Designing a nanobody against a Nitrososphaera ferredoxin-domain protein

The target, a 4Fe-4S ferredoxin iron-sulfur binding domain-containing protein from Nitrososphaera: MPIDPNFQANRVATTFENLKVWKNKISNLGIYGTNVAVDFDLCVGDGACIEVCPTNVFDWQGVGADRKALPSRERDCIYCFGCEAVCPKFAIRVSKP

The starting binder, a nanobody: QGQLVESGGGLVQPGGSLRLSCADAGDLIGLHLTAWYRQAPGKERELVARIDADGTTGYADFVKGRFTISRDNAKSTLYLQMNSLKPEDTAMYYCARFDIPGPHDLNTYWGQGTRVTVSA

Co-folded model of the target and the binder:
């Protein structure tokens, strides 16, 4: 399920390592990042986004089967939309600020 | 050159249907991940539907079964069948091809777009 373009409207932000983490009452892990947003409740750690990103926006967060794509360097995104297109779970949304 | 050219847009009343086409002069549609995106005035471009090289499809949540992505590899053409159109579907529709030659190397090719207007 793709991230709602208005995902911030009904969510509370906290911070993880200088990234916003957006949660509502049904979130378990939440959405990490804002302009390059990864829904950690949808992400299965496939790694396609990490492998293809031309500007290395993402890091692995966690280990093994629980790993997720953390958009650590979302400010480096060039808005190619490749990470959205390759994600098998539609866990990523890119928004140009 | 690898030019993508969209067609099939137009003006339609709510509840109507349109079929968008995207022709790829480079004959590469069936070899790559391809997608339809849309951009409404004042909004960001958003993914509508995708089809990967093996034919696996995916759809944005707002589609809700109304649109179908498909392709004809012999004609190197990508399609979007849009049914039950709503005013909210008014946008410029773009076809995209994502070439992935290697790690950290992704090239996105966009068409010029075809306009869809759904007027109440």
């Amino acid at each position: 399920m793709p991230i709602d373009p208005n995902f911030q409207a009904n969510r509370v932000a906290t911070t993880f390592e200088n990234l916003k983490v957006w949660k509502n009452k049904i979130s378990n892990l939440g959405i990490y990042g804002t302009n390059v947003a990864v829904d950690f409740d949808l992400c299965v750690g496939d790694g396609a986004c990490i492998e293809v990103c031309p500007t290395n926006v993402f890091d692995w967060q966690g280990v093994g089967a629980d790993r997720k794509a953390l958009p650590s360097r979302e400010r480096d995104c060039i808005y190619c939309f490749g990470c959205e297109a390759v994600c098998p779970k539609f866990a990523i949304r890119v928004s140009k600020p | 050159q690898g030019q993508l050219v969209e067609s099939g847009g137009g003006l339609v009343q709510p509840g109507g249907s349109l079929r968008l086409s995207c022709a790829d002069a480079g004959d590469l549609i069936g070899l790559h991940l391809t997608a339809w995106y849309r951009q409404a005035p004042g909004k960001e471009r958003e993914l509508v539907a995708r089809i990967d090289a093996d034919g696996t499809t995916g759809y944005a949540d707002f589609v809700k079964g109304r649109f179908t992505i498909s392709r004809d590899n012999a004609k190197s053409t990508l399609y979007l069948q849009m049914n039950s159109l709503k005013p909210e579907d008014t946008a410029m529709y773009y076809c995209a091809r994502f070439d992935i030659p290697g790690p950290h190397d992704l090239n996105t090719y966009w068409g010029q777009g075809t306009r869809v207007t759904v007027s109440a």

The site centres on two stretches of the target. Ile50 to Asn56 offers acidic Glu51, hydrophobic Val52 and accessible backbone. Cys80 to Phe90 is largely nonpolar, with small Gly82 and Ala85 beside Phe81 and Val86. Numbering runs sequentially along each chain, without an antibody scheme. All structures and binding effects here are computed, not measured.

Round 1 applies G58R/P103L/H104A/L106Y to the starting design. In the binder's CDR3 loop, His104 hydrogen bonds to target Asn56 and the backbone of Ile50, Glu51 and Cys53, while Leu106 rests on target Val52, Cys80 and Gly82. Gly58 and Pro103 only graze the target. The result is a large predicted loss, with no reliable bound arrangement. Removing the histidine and crowding the leucine's site are plausible causes, though neither is isolated.

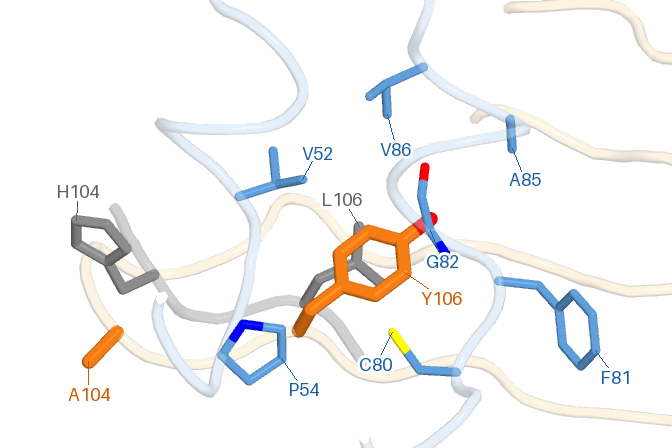
L106Y and H104A are overlaid on the earlier pose near target Val52, Cys80 and Gly82, with old side chains gray, new ones orange and target residues blue. Here and below, any dashes link polar atoms that lie close in one sampled model; some don't hold up in repeat predictions, and the text doesn't count them.

Round 2, F98K/H104R/L106I, alters the same two well-connected residues along with binder Phe98, which covers target Phe81, Gly82 and Ala85. It is predicted to be severely damaging, and again no dependable pose emerges. Lysine's charge may suit that nonpolar patch badly, but the other changes could contribute.

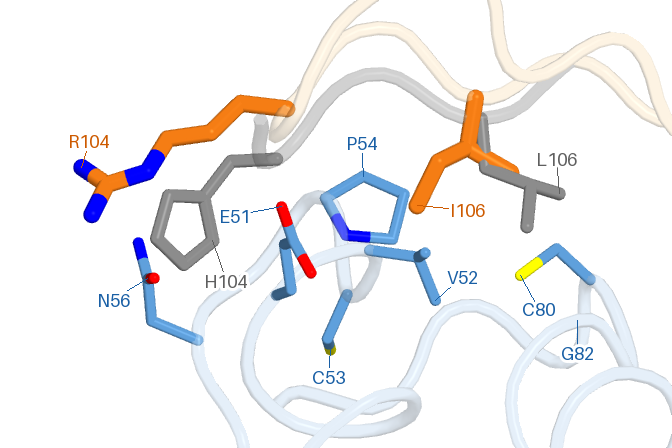
H104R and L106I are superimposed on the earlier pose beside target Glu51, Val52 and Asn56.

Round 3 tries G102S/H104G/D105R in CDR3. Unlike His104, Gly102 has no lasting contact, and Asp105 merely brushes target Val52. The variant is a poorer predicted binder. Gly104 keeps only the backbone-to-backbone bond with target Glu51, so the missing histidine side chain is the likeliest explanation.

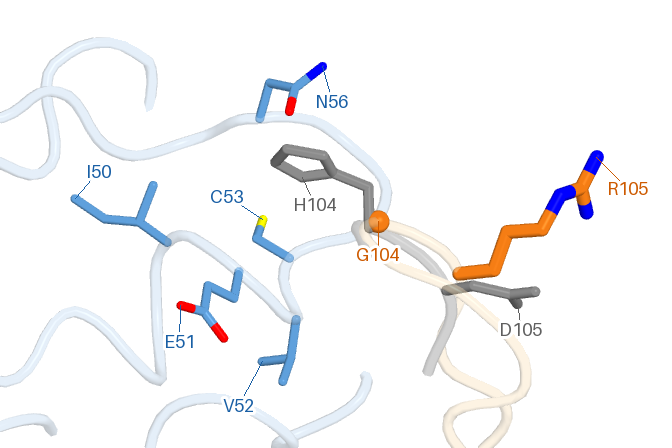
H104G and D105R are shown with target Ile50 to Cys53 and Asn56.

Round 4 makes F98G alone, removing the CDR3 ring that lies against target Phe81, Gly82 and Ala85. This is predicted to diminish binding greatly. The binder can no longer be placed with confidence, suggesting that the ring is an anchor, filling the space that the target's small residues leave open.

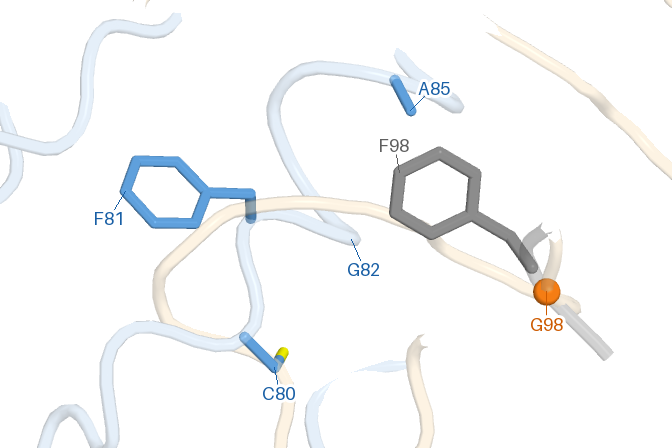
F98G is laid onto the earlier pose beside target Phe81, Gly82 and Ala85.

Round 5 makes D52L in CDR2, where the aspartate has no consistent target partner. The change is predicted to be advantageous, and this variant becomes the current lead. Leu52 lightly touches target Ala85 and Val86, and binder Arg50 now packs against Ala85. A hydrocarbon side chain is probably a better neighbour for this patch than a carboxylate, which prefers water.

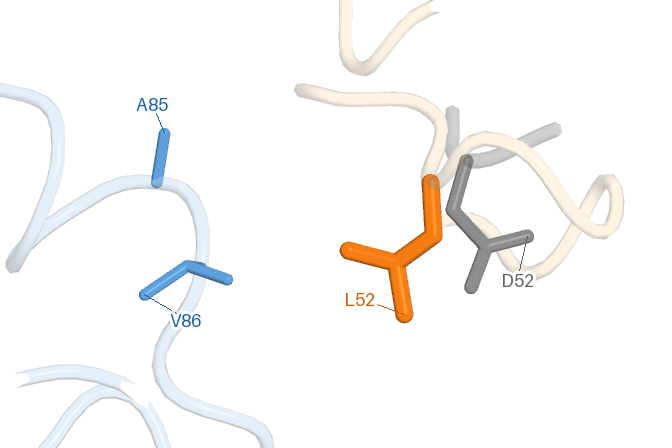
D52L is shown beside target Ala85 and Val86.

Round 6 applies L106G to the current lead, deleting the side chain that meets target Val52, Cys80 and Gly82. A large predicted loss follows. Gly106 just reaches target Pro54, and binder His104 loses its bonds to the target backbone. The leucine therefore seems both to bury nonpolar surface and to hold its loop in position.

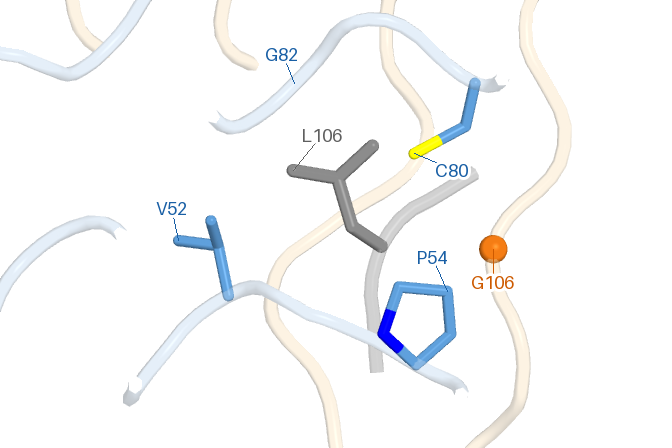
L106G is shown with target Val52, Pro54, Cys80 and Gly82.

Round 7 combines L52W/P103N/D105N/T108I. The first three positions touch the target only lightly, whereas Thr108 contacts target Cys80 and hydrogen bonds to its backbone. This is a much poorer predicted binder. Trp52 rests on target Val86 and Ile108 on Cys80, but the hydrogen bond is gone, and binder Arg50 and Phe98 lose packing with target Ala85 and Phe81 respectively. The missing hydroxyl or the added bulk could be responsible.

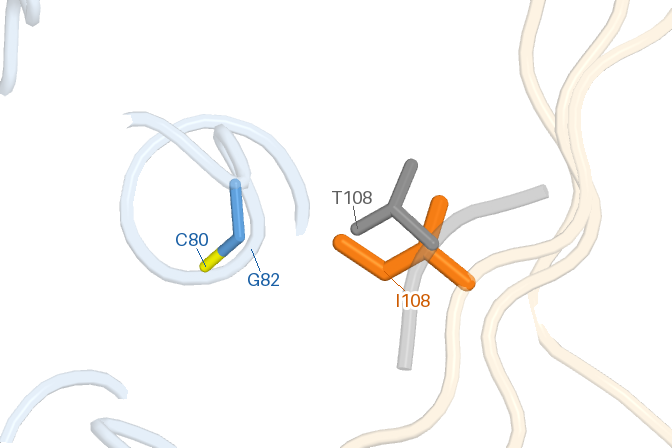
T108I is shown beside target Cys80 and Gly82.

Round 8 introduces F98W/P103R/D105R. Binder Phe98 covers the patch around target Gly82, while Pro103 and Asp105 skim target Glu51 and Val52 respectively. The set is predicted to boost binding and is carried forward. Trp98 keeps the ring's packing and hydrogen bonds to the backbone of target Cys80, as binder Thr108 gives up its own bond there. Arg103 forms a salt bridge with target Glu51, and Arg105 stays peripheral. Both the indole NH and the charge pair may help.

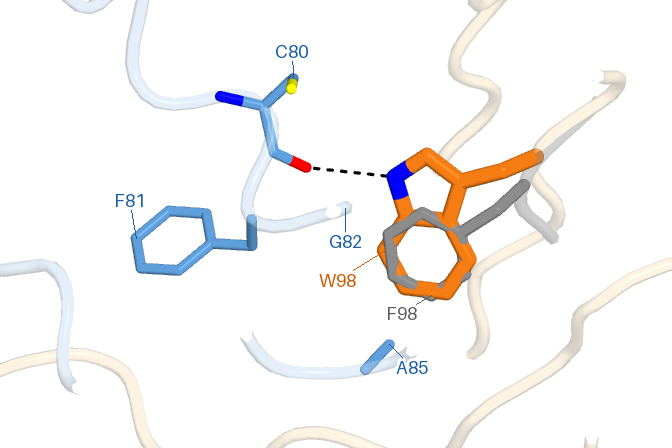
F98W is shown against target Cys80, Phe81, Gly82 and Ala85.

Round 9 tries I29L/L31R/P101L/H104R. Of these binder residues, only His104 has steady contacts, along the target's Ile50 to Asn56 stretch. The outcome is a predicted gain, and all four changes enter the current lead. Arg104 keeps the bonds to target Glu51 and Asn56 and lies against Cys53, but lacks histidine's bonds to the Ile50 and Cys53 backbone. The other new residues make no lasting contact, so the contacts do not explain the gain.

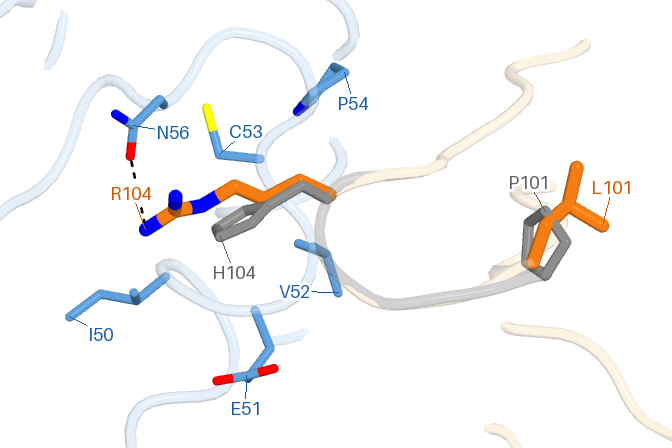
H104R and P101L are shown with target Glu51, Cys53 and Asn56.

Round 10 makes W98L, replacing the indole that bonds to target Cys80 and covers Phe81, Gly82 and Ala85. It is predicted to be highly damaging. Leu98 packs only against Gly82, and binder Tyr37 loses its hydrogen bond to target Glu84. Hydrophobicity alone appears insufficient where a broad, flat ring can span the patch.

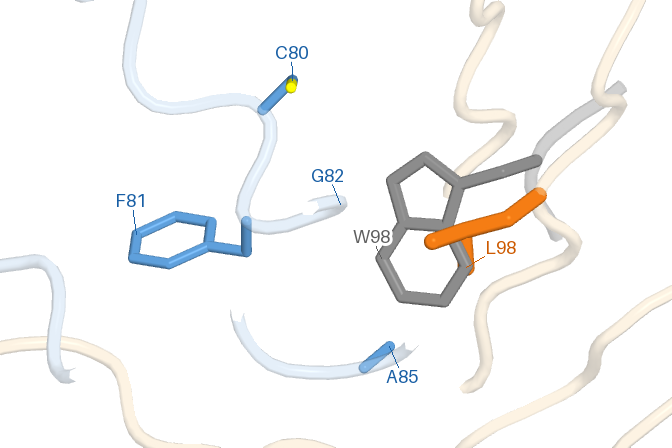
W98L is shown with target Cys80, Phe81, Gly82 and Ala85.

Round 11 is L33S/R50T/R104H. Binder Leu33, in CDR1, sits on target Ala85 and Val86; Arg50 bonds to the backbone of target Ala85 and Cys87; and Arg104 lies against target Cys53 and Asn56. The predicted loss is large. Ser33 bonds to the Ala85 backbone but leaves Val86, Thr50 reaches only target Phe90, and His104 recovers its earlier bonds. Shortening residues 33 and 50 probably costs more than these bonds repay.

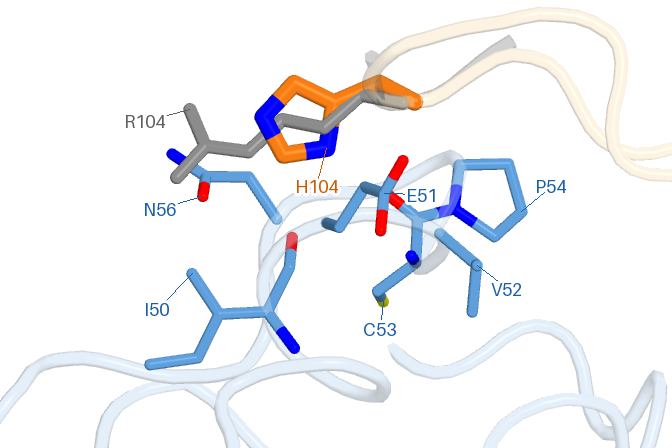
R104H is shown with target Ile50, Glu51, Cys53 and Asn56.

Round 12 tests L33S/G58I/T108V. Binder Leu33 covers target Ala85 and Val86, Gly58 grazes target Phe90, and Thr108 rests on target Cys80. The changes are predicted to diminish binding sharply, leaving no trustworthy pose. Ser33 is common to this loss and the previous one, which hints that leucine's packing matters without proving it.

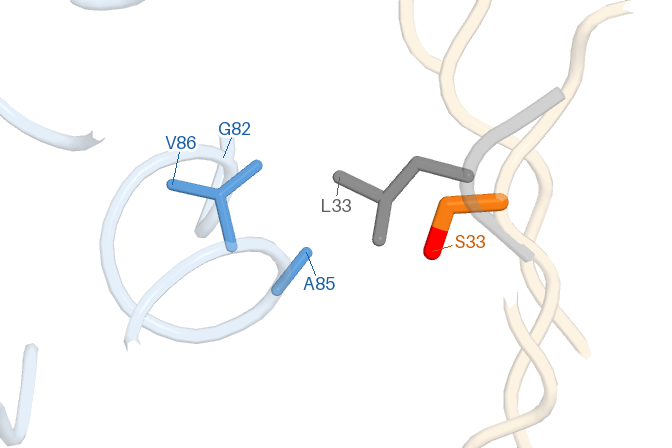
L33S is shown near target Gly82, Ala85 and Val86.

Round 13 makes L33D/Y59S/G102P/L106K. Both binder leucines face nonpolar surface, with Leu106 now on target Val52 and Pro54, while Tyr59 and Gly102 make only glancing contact. The variant is a far poorer predicted binder. Asp33 and Lys106 scarcely reach the target, and binder Arg104 loses its backbone bond to target Glu51. Placing charges against nonpolar residues is a likely cause, since nothing there compensates for the water they must shed.

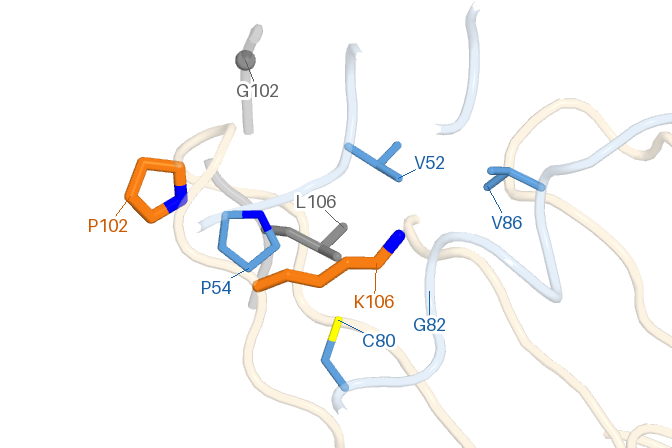
L106K and G102P are shown with target Val52, Pro54 and Val86.

Round 14, Y59F, removes the hydroxyl from a CDR2 tyrosine that brushes target Pro2 and Phe90. It is predicted to be tolerated, with essentially no difference, and the current lead keeps Tyr59. Phe59 makes the same faint contacts, so the hydroxyl seems to contribute little.

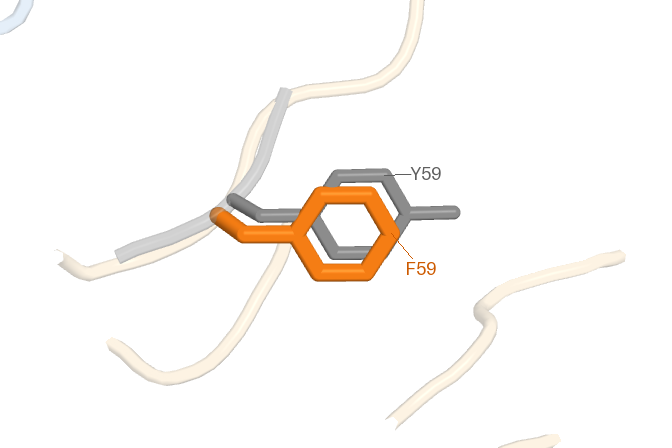
Y59F is shown with no target residue near enough to draw.

Round 15 makes the reversal W98F, exchanging the ring that bonds to target Cys80 and covers the adjoining patch. The result is a predicted loss. Phe98 still covers target Phe81, Gly82 and Ala85 but cannot donate the hydrogen bond, which binder Thr108 takes up again. This single change isolates a benefit of tryptophan, probably from its NH and larger surface.

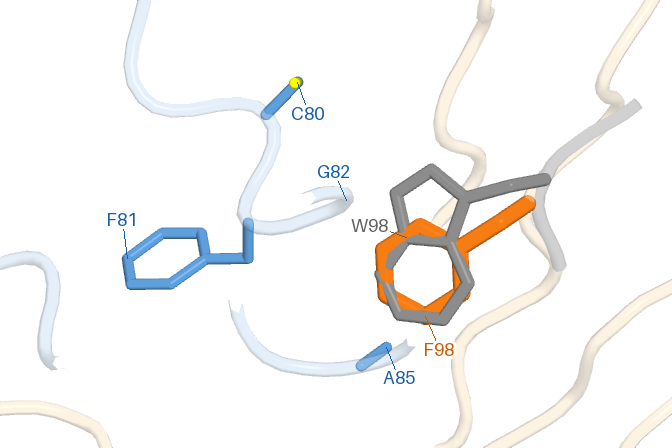
W98F is shown against target Cys80, Phe81, Gly82 and Ala85.

Round 16 tries L33P/W98F/R103P/R104H. It replaces the leucine on target Ala85 and Val86, the tryptophan bonded to Cys80, and the arginines engaging Glu51 and Asn56. The combination is predicted to be damaging. Pro33 hardly meets target Val86, and the indole bond and salt bridge disappear, although His104 regains its backbone bonds. Because W98F alone gives a predicted loss, the other changes' shares remain unclear.

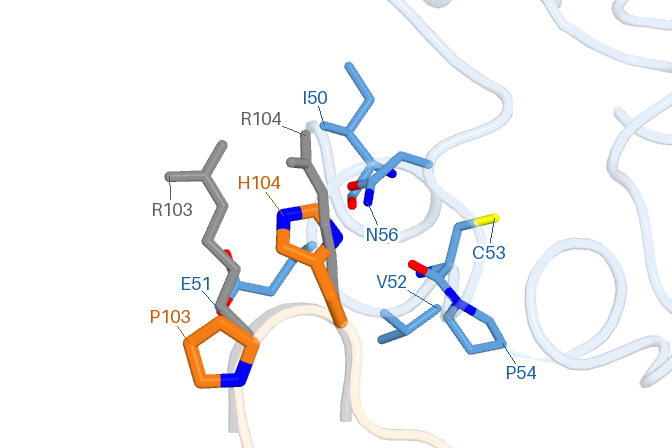
R104H and R103P are shown with target Ile50, Glu51, Cys53 and Asn56.

Round 17 applies R50V/R104V/T108W. Binder Arg50 bonds to the backbone of target Ala85 and Cys87, Arg104 bonds to target Glu51 and Asn56, and Thr108 touches target Cys80. A large predicted loss results, with no convincing bound structure. Valine side chains cannot hydrogen bond, and tryptophan may be too bulky at 108, but these effects cannot be separated.

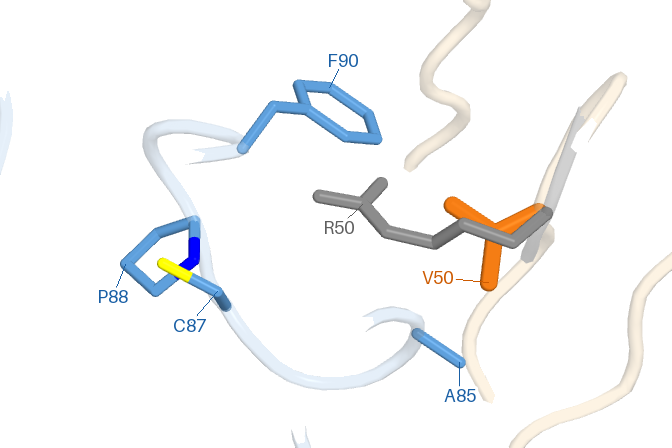
R50V is overlaid on the earlier pose near target Ala85, Cys87, Pro88 and Phe90.

Round 18 makes W98F/R103P/R104H/L106V, repeating the reversals that face target Cys80, Glu51 and Asn56 and shortening the leucine on target Val52 and Pro54. It is predicted to diminish binding greatly. Val106 keeps only Pro54, the indole bond and salt bridge are gone, and binder Arg50 loses its bond to target Cys87. The milder loss in round 16 points toward Val106, though the two variants also differ at position 33.

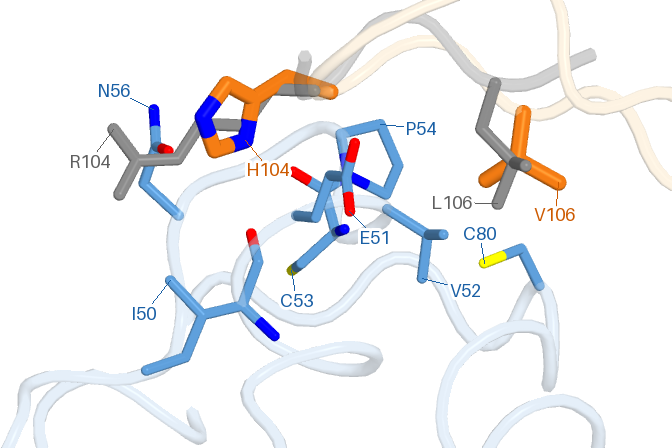
R104H and L106V are shown with target Glu51, Val52, Pro54 and Asn56.

The best design overall comes from round 9 and is a far better predicted binder than the start. It carries I29L/L31R/D52L/F98W/P101L/P103R/H104R/D105R.

Its sequence: QGQLVESGGGLVQPGGSLRLSCADAGDLLGRHLTAWYRQAPGKERELVARILADGTTGYADFVKGRFTISRDNAKSTLYLQMNSLKPEDTAMYYCARWDILGRRRLNTYWGQGTRVTVSA

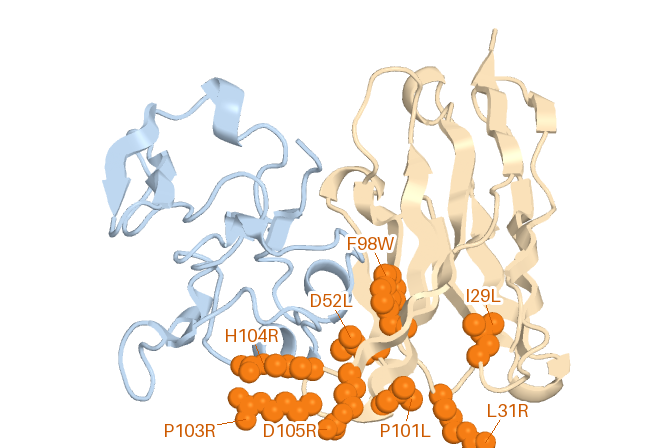
The final complex has the target in pale blue and the binder in pale orange, with side chains that differ from the start as orange spheres.

Against this target, the predictions favor a large aromatic residue at binder position 98, covering target Phe81, Gly82 and Ala85. Tryptophan, which also bonds to the Cys80 backbone, does better than phenylalanine and far better than leucine. They also favor leucine at 106, against target Val52 and Pro54, and leucine over aspartate at binder position 52, beside target Val86.

Evidence from combined changes is less direct. It supports binder Leu33 on target Ala85 and Val86, Arg50 reaching the target backbone, Arg103 paired with target Glu51, and a small threonine at 108. Position 104 appears to want a side chain that can hydrogen bond to target Asn56, such as arginine or histidine. Binder Tyr37 and Trp110 on target Phe81, Leu47 on target Phe90 and Ile100 on target Val52 also support the modelled interface, though they are never varied.

The predictions disfavor shrinking residues 98 or 106 and, less certainly, shortening Arg50 or putting charges at 33, 98 or 106. The preferred binder covers the target's nonpolar surface with well-fitted hydrophobic side chains and gives its interface charges a partner in the target's backbone or polar side chains.